A patch of exposed aromatic rings with lysines at its rim poses a chemical problem: a binder must cover the greasy surface without stranding charged groups away from water. The target here, a flavodoxin domain-containing protein from Bacillota, presented such a site to a 67-residue helical minibinder. Nothing was measured in a lab; all structures and outcomes were computed predictions.

Target sequence: MSRVIIYKSKTGHTERYARMLSKELNIPCYSYNDAKVSENDEIIFLSYIYAYKIMGLSKILKRYKVKVIIAVGALAYSKDYLNTLKDANNIKLPFFYLRGGIDYSKLNFFFRKFLPVIGKGIAKDDKELLNLFKNGGDFVTKDNLNEVLNYLK

Starting binder: METPEEREERRELVEDAKELASLVKALFRIQKSAGIRRVAEEAKADFREEKEKTGYEEFDELIRMLD

Here is the predicted structure of the unmutated complex.
């Protein structure tokens, strides 16, 4: 029996967390598209959030023994947000949220143009949320892994 | 006649726009708010402008996706 990390990353934040976790646990990690793992391996799955969906989740649950699901998103953690994610993805496994960010240099033309507009549409008077969607941010840090590492060690 | 390079540029532009349209549609499905509806209307206006600039009919489908 071996544990492996599979990650699905779009703009790099999820990959950074996966590599940190791999180093801390001393286990291999693979990109979702290049994963060469056994069906009998125990999977720690990390993926990014797109409109409340954890990308690639349904496919990986059907194919492998997933033990832990870790979602990476730009929004600050809240209990309500975590519960919304659980419901939207029908989560029935141990579930953690890690704050990633928004890197405008990695976004396509339409996203760069429209994220500020989306921020206005969802933020109301939340200045931090408006600023995040206008200017981006990077919240990846090893300390965010503490809870996940306590669970997995 | 559309060159291979122009065809690839068209495909990339349309796929990038479709990614935005999909996000907005998913947000509206979950959060049926006036704020998200306004985002959808602004995205449709931008797709109409892109259709006028490029002539790419794919933008008509993206506009309908947000209706």

The site centred on target Phe110, Phe111 and Phe114, flanked by Lys10, Lys113 and a loop carrying Tyr50, Ala51 and Tyr52. The binder's first helix ran from the phenylalanines to that loop, its second lay along the target from Phe110 to Ile122, and its third contributed Phe59. Each variant was built on and compared with the baseline, the best design so far, initially the starting binder. All replacements were in the binder.

## Variant 1

The binder with Glu19→Trp + Asp46→Ile was predicted to bind far less avidly than the baseline. Glu19 had formed a salt bridge with target Lys10 and a hydrogen bond to target Asn108, while Asp46 had paired with target Lys113. Neither hydrophobic replacement could make a salt bridge, a plausible cost, but the variant had no reliable pose in which to check this.

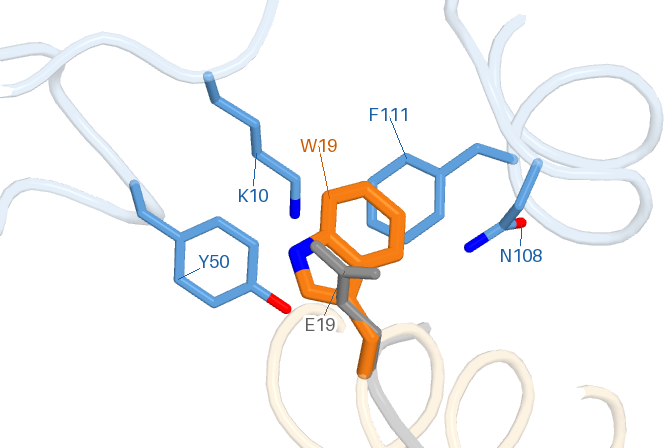
Glu19→Trp laid onto the baseline pose, with the old side chain gray, the new one orange, and target Lys10, Tyr50, Asn108 and Phe111 blue. Each close-up shows one of several predicted models, with close polar atoms joined by dashes; the text counts only contacts that most of the models share.

## Variant 2

Computed binding strength for Glu19→Ile + Leu27→Val + Gly35→Gln was lower than for the baseline. Ile19 still lay against target Tyr50 and Phe111 but lacked the glutamate's polar contacts. The binder shifted: Val27 left target Ala51 and Tyr52 for Ile122, and Gln35 met target Val117. Binder Asp16 took over the bridge to target Lys10, while binder Leu23 lost target Tyr50 and Phe111. The new contacts apparently did not repay those surrendered.

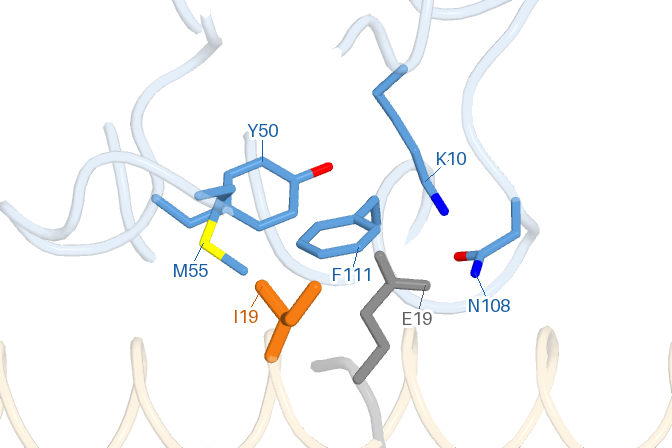
Glu19→Ile beside target Lys10, Tyr50, Asn108 and Phe111.

## Variant 3

Ala17→Ser + Glu19→Asn greatly weakened predicted binding, and no dependable complex emerged. Ala17 had rested on target Phe110, where a hydroxyl might lack a partner. Asparagine, shorter than glutamate and uncharged, could not reproduce the salt bridge to target Lys10. Either change to the first helix could have been responsible.

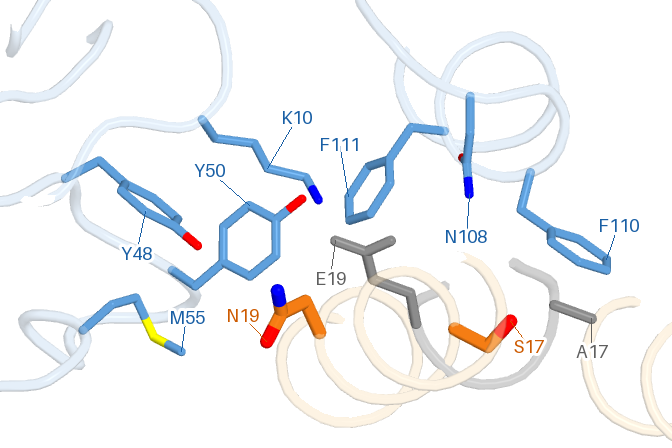
Ala17→Ser and Glu19→Asn with target Lys10, Tyr50, Asn108, Phe110 and Phe111.

## Variant 4

Against Asp16→Tyr + Asp46→Pro, the baseline was expected to remain much the better binder. In a displaced pose, position 16 exchanged target Asn108 and Phe110 for Thr11, Asp103, Lys106 and Leu107. Pro46 met the target's central phenylalanines and Ile118, but the bridge to Lys113 was gone, and binder Leu23 and Leu27 lost contacts with the target loop. Proline may have strained the second helix, or the bulky tyrosine may have forced the move.

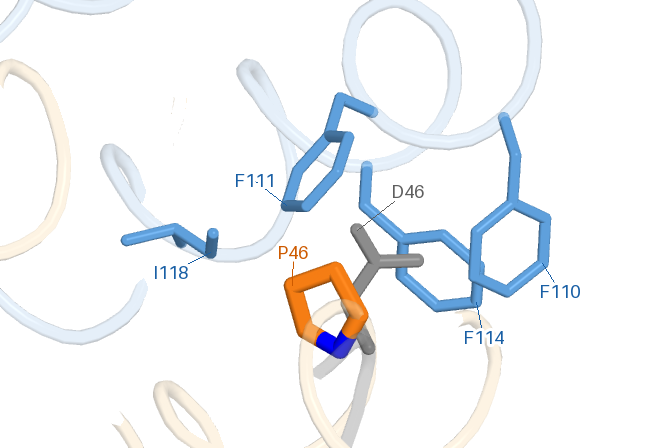
Asp46→Pro near target Phe110, Phe111, Phe114 and Ile118, with the old binder laid onto the new pose.

## Variant 5

Leu20→Tyr + Ile36→Val + Ala43→Ser made the modelled binder neither appreciably tighter nor looser, so the baseline stayed. Tyr20 covered target Phe110, Phe111 and Phe114 as leucine had, suggesting room for a ring there. Val36 only grazed target Ile122, and Ser43 lost steady contact with target Phe114, while binder Asp16 gained a backbone hydrogen bond to target Asn108. Gains and losses may have cancelled.

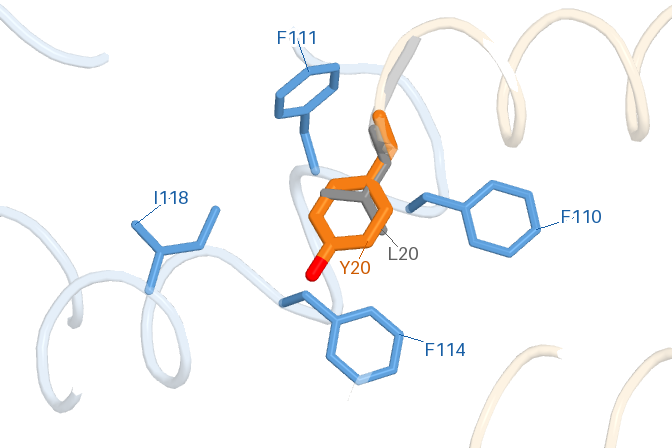
Leu20→Tyr among target Phe110, Phe111, Phe114 and Ile118.

## Variant 6

Checked in silico, Leu20→Glu + Gln31→Glu + Ser33→Pro looked like a severe downgrade. The binder could not be placed with confidence. Gln31 and Ser33 had only skimmed the target, whereas Leu20 had sat among its phenylalanines. The cost of burying a carboxylate there was the likeliest explanation, although the other new charge and the loop proline were not tested separately.

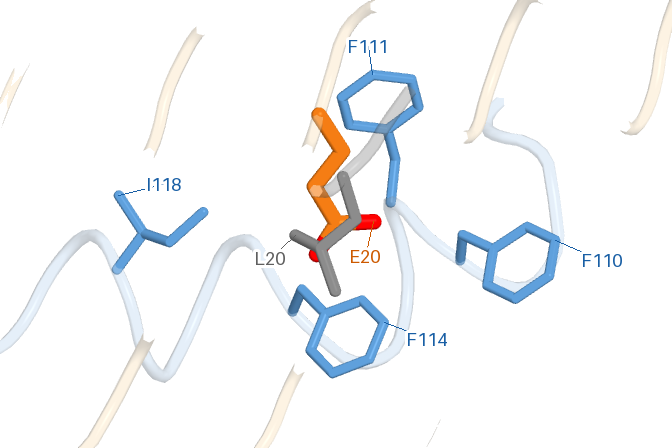
Leu20→Glu facing target Phe110, Phe111, Phe114 and Ile118.

## Variant 7

With Asp16→Tyr + Ser33→Asn + Val39→Phe, the binder was expected to bind much less avidly than the baseline, and its pose was uncertain. Asp16 had fitted against target Asn108 and Phe110, and Val39 against target Val117 and Ile118. A large ring may have crowded either spot; the peripheral loop position 33 seemed a less likely cause.

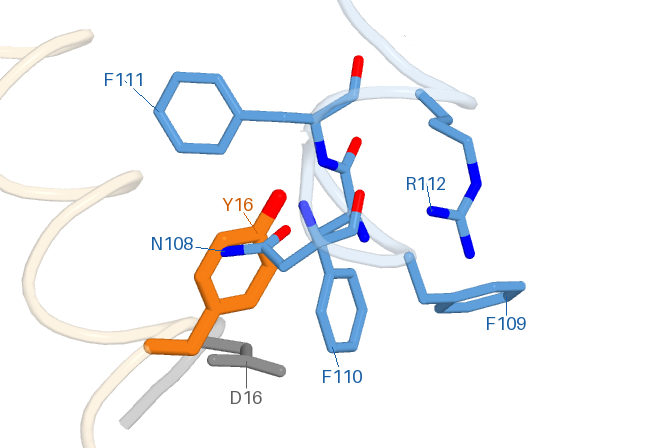
Asp16→Tyr laid onto the baseline pose near target Asn108, Phe109, Phe110 and Phe111.

## Variant 8

Predicted binding strength for Glu19→Phe + Leu23→Tyr seemed level with the baseline, which was retained. Phe19 lost the salt bridge but lay against target Lys10, Tyr50 and Phe111, keeping the backbone hydrogen bond to Tyr50. Tyr23 preserved leucine's contacts, reached target Ile118 and added its own backbone hydrogen bond to target Tyr50. The charge at position 19 was thus dispensable in this pairing, perhaps because aromatic packing compensated.

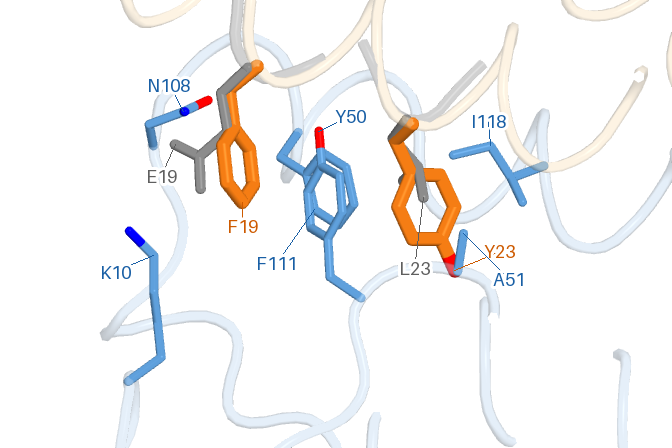
Glu19→Phe and Leu23→Tyr with target Lys10, Tyr50, Ala51, Phe111 and Ile118.

## Variant 9

Ala26→Phe + Ile36→Leu left modelled binding essentially unchanged and was not carried forward. Ala26 had scarcely reached target Ala51, whereas Phe26 lay against target Tyr52. Leu36, however, lost isoleucine's hold on target Ile122. Elsewhere, binder Glu42 gained target Phe114 and binder Glu19 lost its hydrogen bond to target Asn108, apparently an even exchange overall.

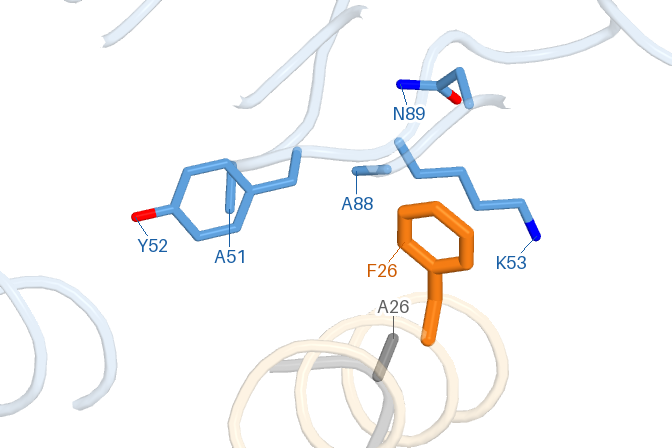
Ala26→Phe beside target Ala51, Tyr52 and Lys53.

## Variant 10

Set against Ala17→Trp + Asp46→Val, the baseline was predicted to be the better binder by far. No trustworthy pose was found. Tryptophan may have overfilled the space where alanine's methyl met target Phe110. Valine removed the charge that had paired with target Lys113, and its branched side chain is also a mediocre helix former.

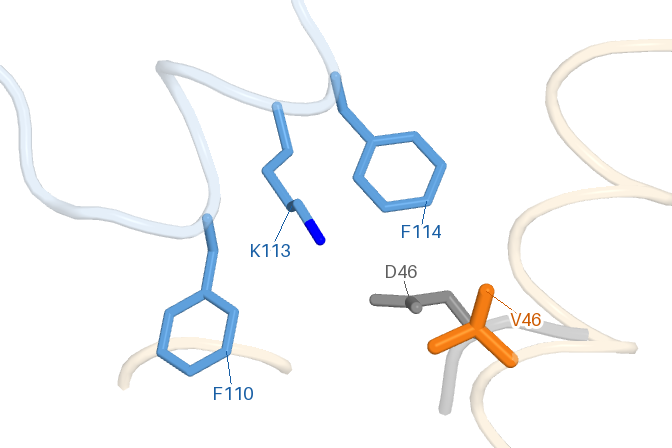
Asp46→Val near target Phe110, Lys113 and Phe114.

## Variant 11

Ala17→Trp + Ile36→Thr gave a far looser predicted binder, again without a settled pose. Threonine put a polar group where Ile36 had touched target Ile122. Since valine and leucine at 36 had been tolerated in some combinations, and both Trp17 variants had fared badly, crowding against target Phe110 was the stronger suspicion.

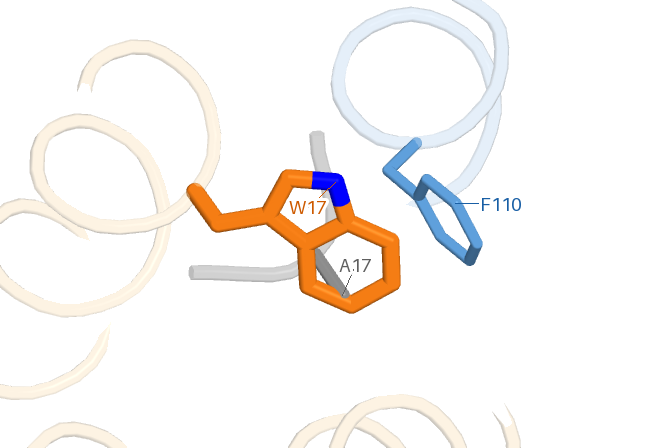
Ala17→Trp next to target Phe110.

## Variant 12

In silico, Ile36→Val + Glu42→Lys + Ala43→Ser looked like a large downgrade. Val36 lost target Ile122, Ser43 and Lys42 only brushed target Phe114, and binder Asp46 lost its packing against target Lys113. Val36 and Ser43 had also appeared in the neutral variant 5. Either Lys42 was harmful, perhaps through repulsion from target Lys113, or Tyr20 had earlier masked the cost of the other two.

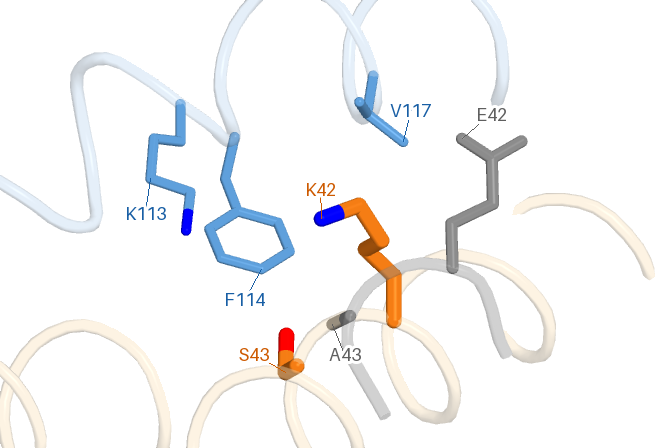
Glu42→Lys and Ala43→Ser opposite target Lys113, Phe114 and Val117.

## Variant 13

The binder carrying Asp16→Phe + Ile36→Val was predicted to bind far less avidly than the baseline. Its placement was too uncertain to read new contacts. Every variant with a ring at position 16 had now fallen sharply, suggesting that the spot beside target Asn108 and Phe110 suited a small polar residue, although other replacements always came along.

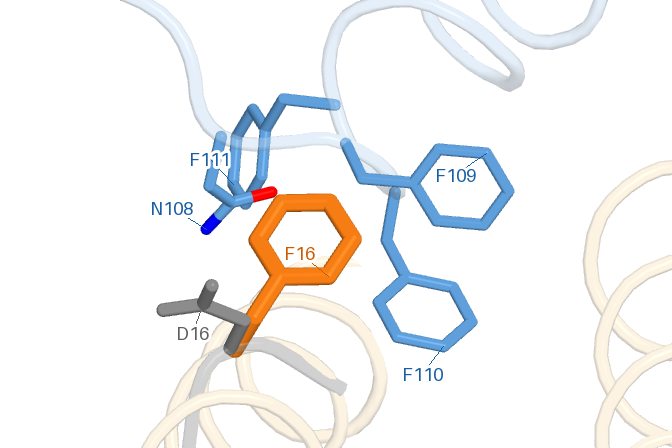
Asp16→Phe laid onto the baseline pose beside target Asn108, Phe109, Phe110 and Phe111.

## Variant 14

Computed binding strength for Leu27→Ile + Ile30→Gln was higher than for the baseline, and both replacements were carried forward. Leu27 had pressed on target Ala51 and Tyr52, but Ile27 made only glancing contact with target Tyr52, Ile118 and Ile122. Gln30 stayed on target Tyr52, and binder Ala26 settled against target Ala51. The first helix may have seated better along the loop, though these contacts did not clearly explain the gain.

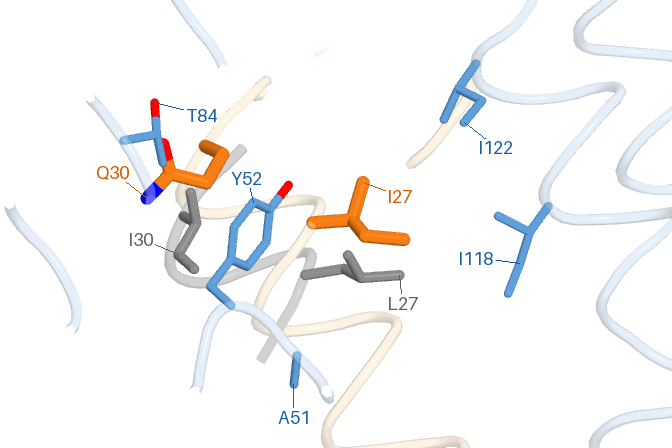
Leu27→Ile and Ile30→Gln with target Ala51, Tyr52, Thr84, Ile118 and Ile122.

## Variant 15

Met1→Gly + Ala43→Leu + Asp46→Asn strengthened predicted binding, and this variant became the baseline. Position 1 had no lasting target contact before or after. Leu43 offered target Phe114 more hydrocarbon than alanine had, a plausible but unisolated source of the gain. Asn46 kept target Phe114 while giving up Lys113, showing that this salt bridge was not essential in the model. Binder Glu19 also lost its hydrogen bond to target Asn108.

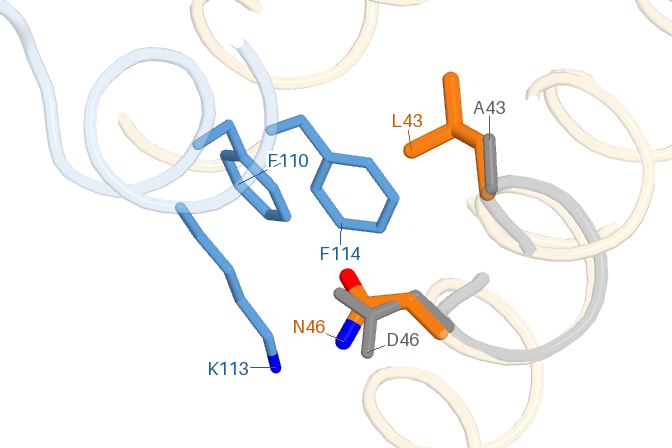
Ala43→Leu and Asp46→Asn beside target Phe110, Lys113 and Phe114.

## Variant 16

Compared with Leu13→Ile + Gln31→Leu, the baseline was expected to bind far better. Ile13 still touched target Phe110, but the pose moved, and position 31 went from skimming target Tyr52 and Ile122 to skimming Leu129. Binder Ala26 and Arg29 gained contacts with target Tyr52, while binder Leu23 lost target Ala51 and binder Gln30 lost target Tyr52. The altered seating on the loop may have been costly; which replacement caused it was unclear.

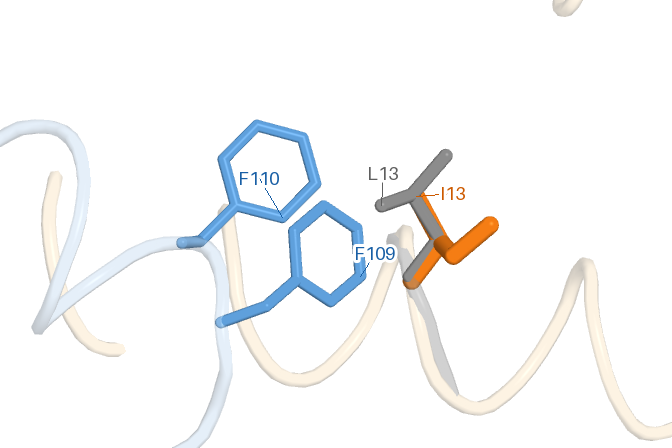
Leu13→Ile near target Phe109 and Phe110, with the old binder laid onto the new pose.

## Variant 17

Glu19→Ile + Leu23→Tyr made the modelled binder looser than the baseline. Tyr23 repeated its contacts from variant 8, but Ile19, unlike Glu19 or Phe19, did not engage target Lys10. Binder Ala26 also lost target Ala51, and binder Asp16 lost a hydrogen bond to target Asn108. Both Ile19 variants had declined, hinting that reaching the lysine from this position mattered, although their baselines differed.

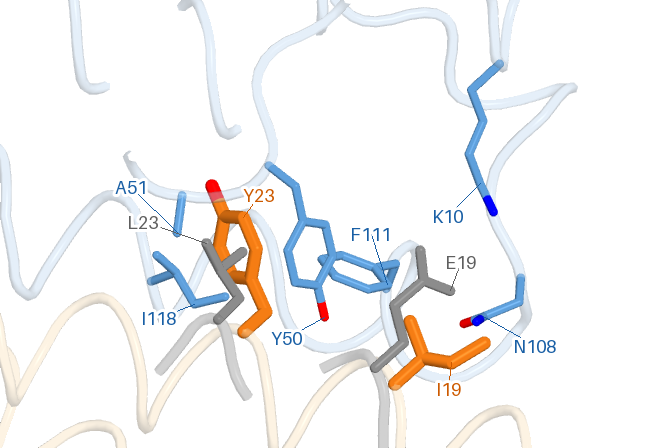
Glu19→Ile and Leu23→Tyr among target Lys10, Tyr50, Ala51, Phe111 and Ile118.

## Variant 18

Checked in silico, Ser22→Ile + Asn46→Phe looked like an upgrade, and both replacements were kept. Ser22 had made no stable contact, whereas Ile22 lay against target Tyr50. Phe46 extended asparagine's contact with target Phe114 to Phe109, Phe110 and Lys113, and binder Gln30 gained target Thr84. Both replacements probably buried more aromatic surface, so neither could take sole credit.

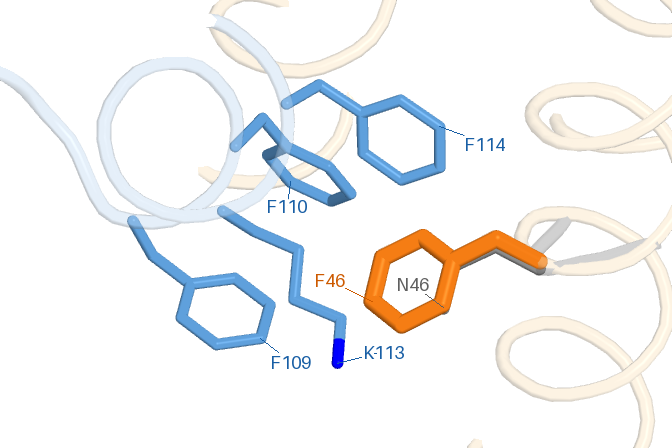
Asn46→Phe with target Phe109, Phe110, Lys113 and Phe114.

## Variant 19

With Val39→Trp + Glu42→Val, the binder was predicted to bind much less avidly than the baseline. Trp39 touched target Val117 and Ile118 just as valine had, gaining no partner for its bulk. Val42 hardly reached target Phe114, on which Glu42 had rested. Binder Val24 lost target Ile118 and binder Gln30 lost target Thr84, so the tryptophan may have propped the interface open.

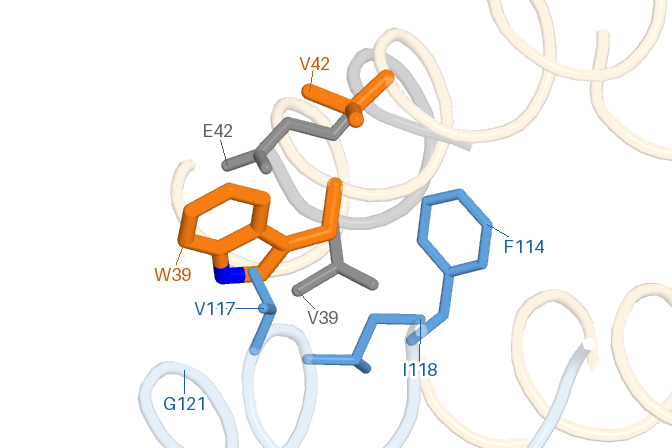
Val39→Trp and Glu42→Val facing target Phe114, Val117, Ile118 and Gly121.

## The resulting design

Variant 18 was the best overall, with far stronger predicted binding than the start and a confidently modelled interface. It carried Met1→Gly + Ser22→Ile + Leu27→Ile + Ile30→Gln + Ala43→Leu + Asp46→Phe, the last by way of asparagine.

Final binder: GETPEEREERRELVEDAKELAILVKAIFRQQKSAGIRRVAEELKAFFREEKEKTGYEEFDELIRMLD

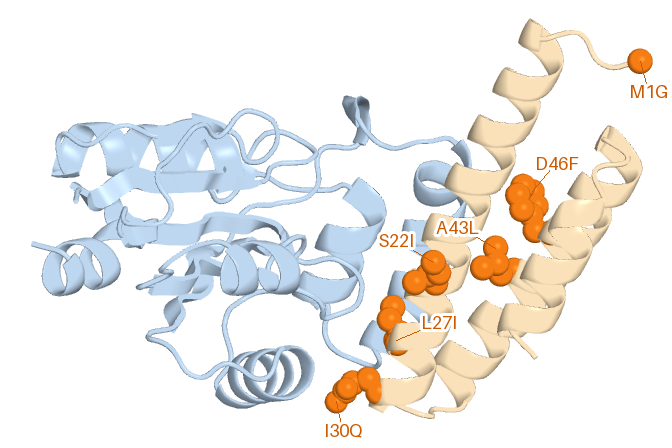
The whole final complex, with the target pale blue, the binder pale orange and side chains that differ from the start as orange spheres.

## What the target asked of a binder

The predictions favored broad hydrophobic cover for the target's phenylalanines. Binder Leu20 sat at the centre, where tyrosine also appeared tolerable, supported by leucine at 43 and phenylalanine at 46. Binder Leu13, Asp16, Ala17, Phe47, Glu50 and Phe59 surrounded target Phe110, and compact valines at 24 and 39 met target Ile118.

Along the target loop, the favored binder had aliphatic residues at 22 and 23, alanine at 26, and Ile27 paired with Gln30. Position 19 did best when it reached both target Lys10 and Tyr50, as glutamate did, or phenylalanine when accompanied by binder Tyr23.

Because replacements always came in groups, the warnings remained inferences. The predictions argued against large rings at binder positions 16, 17 and 39, a charge at 20, isoleucine, asparagine or tryptophan at 19, lysine or valine at 42, and proline or a β-branched side chain at 46.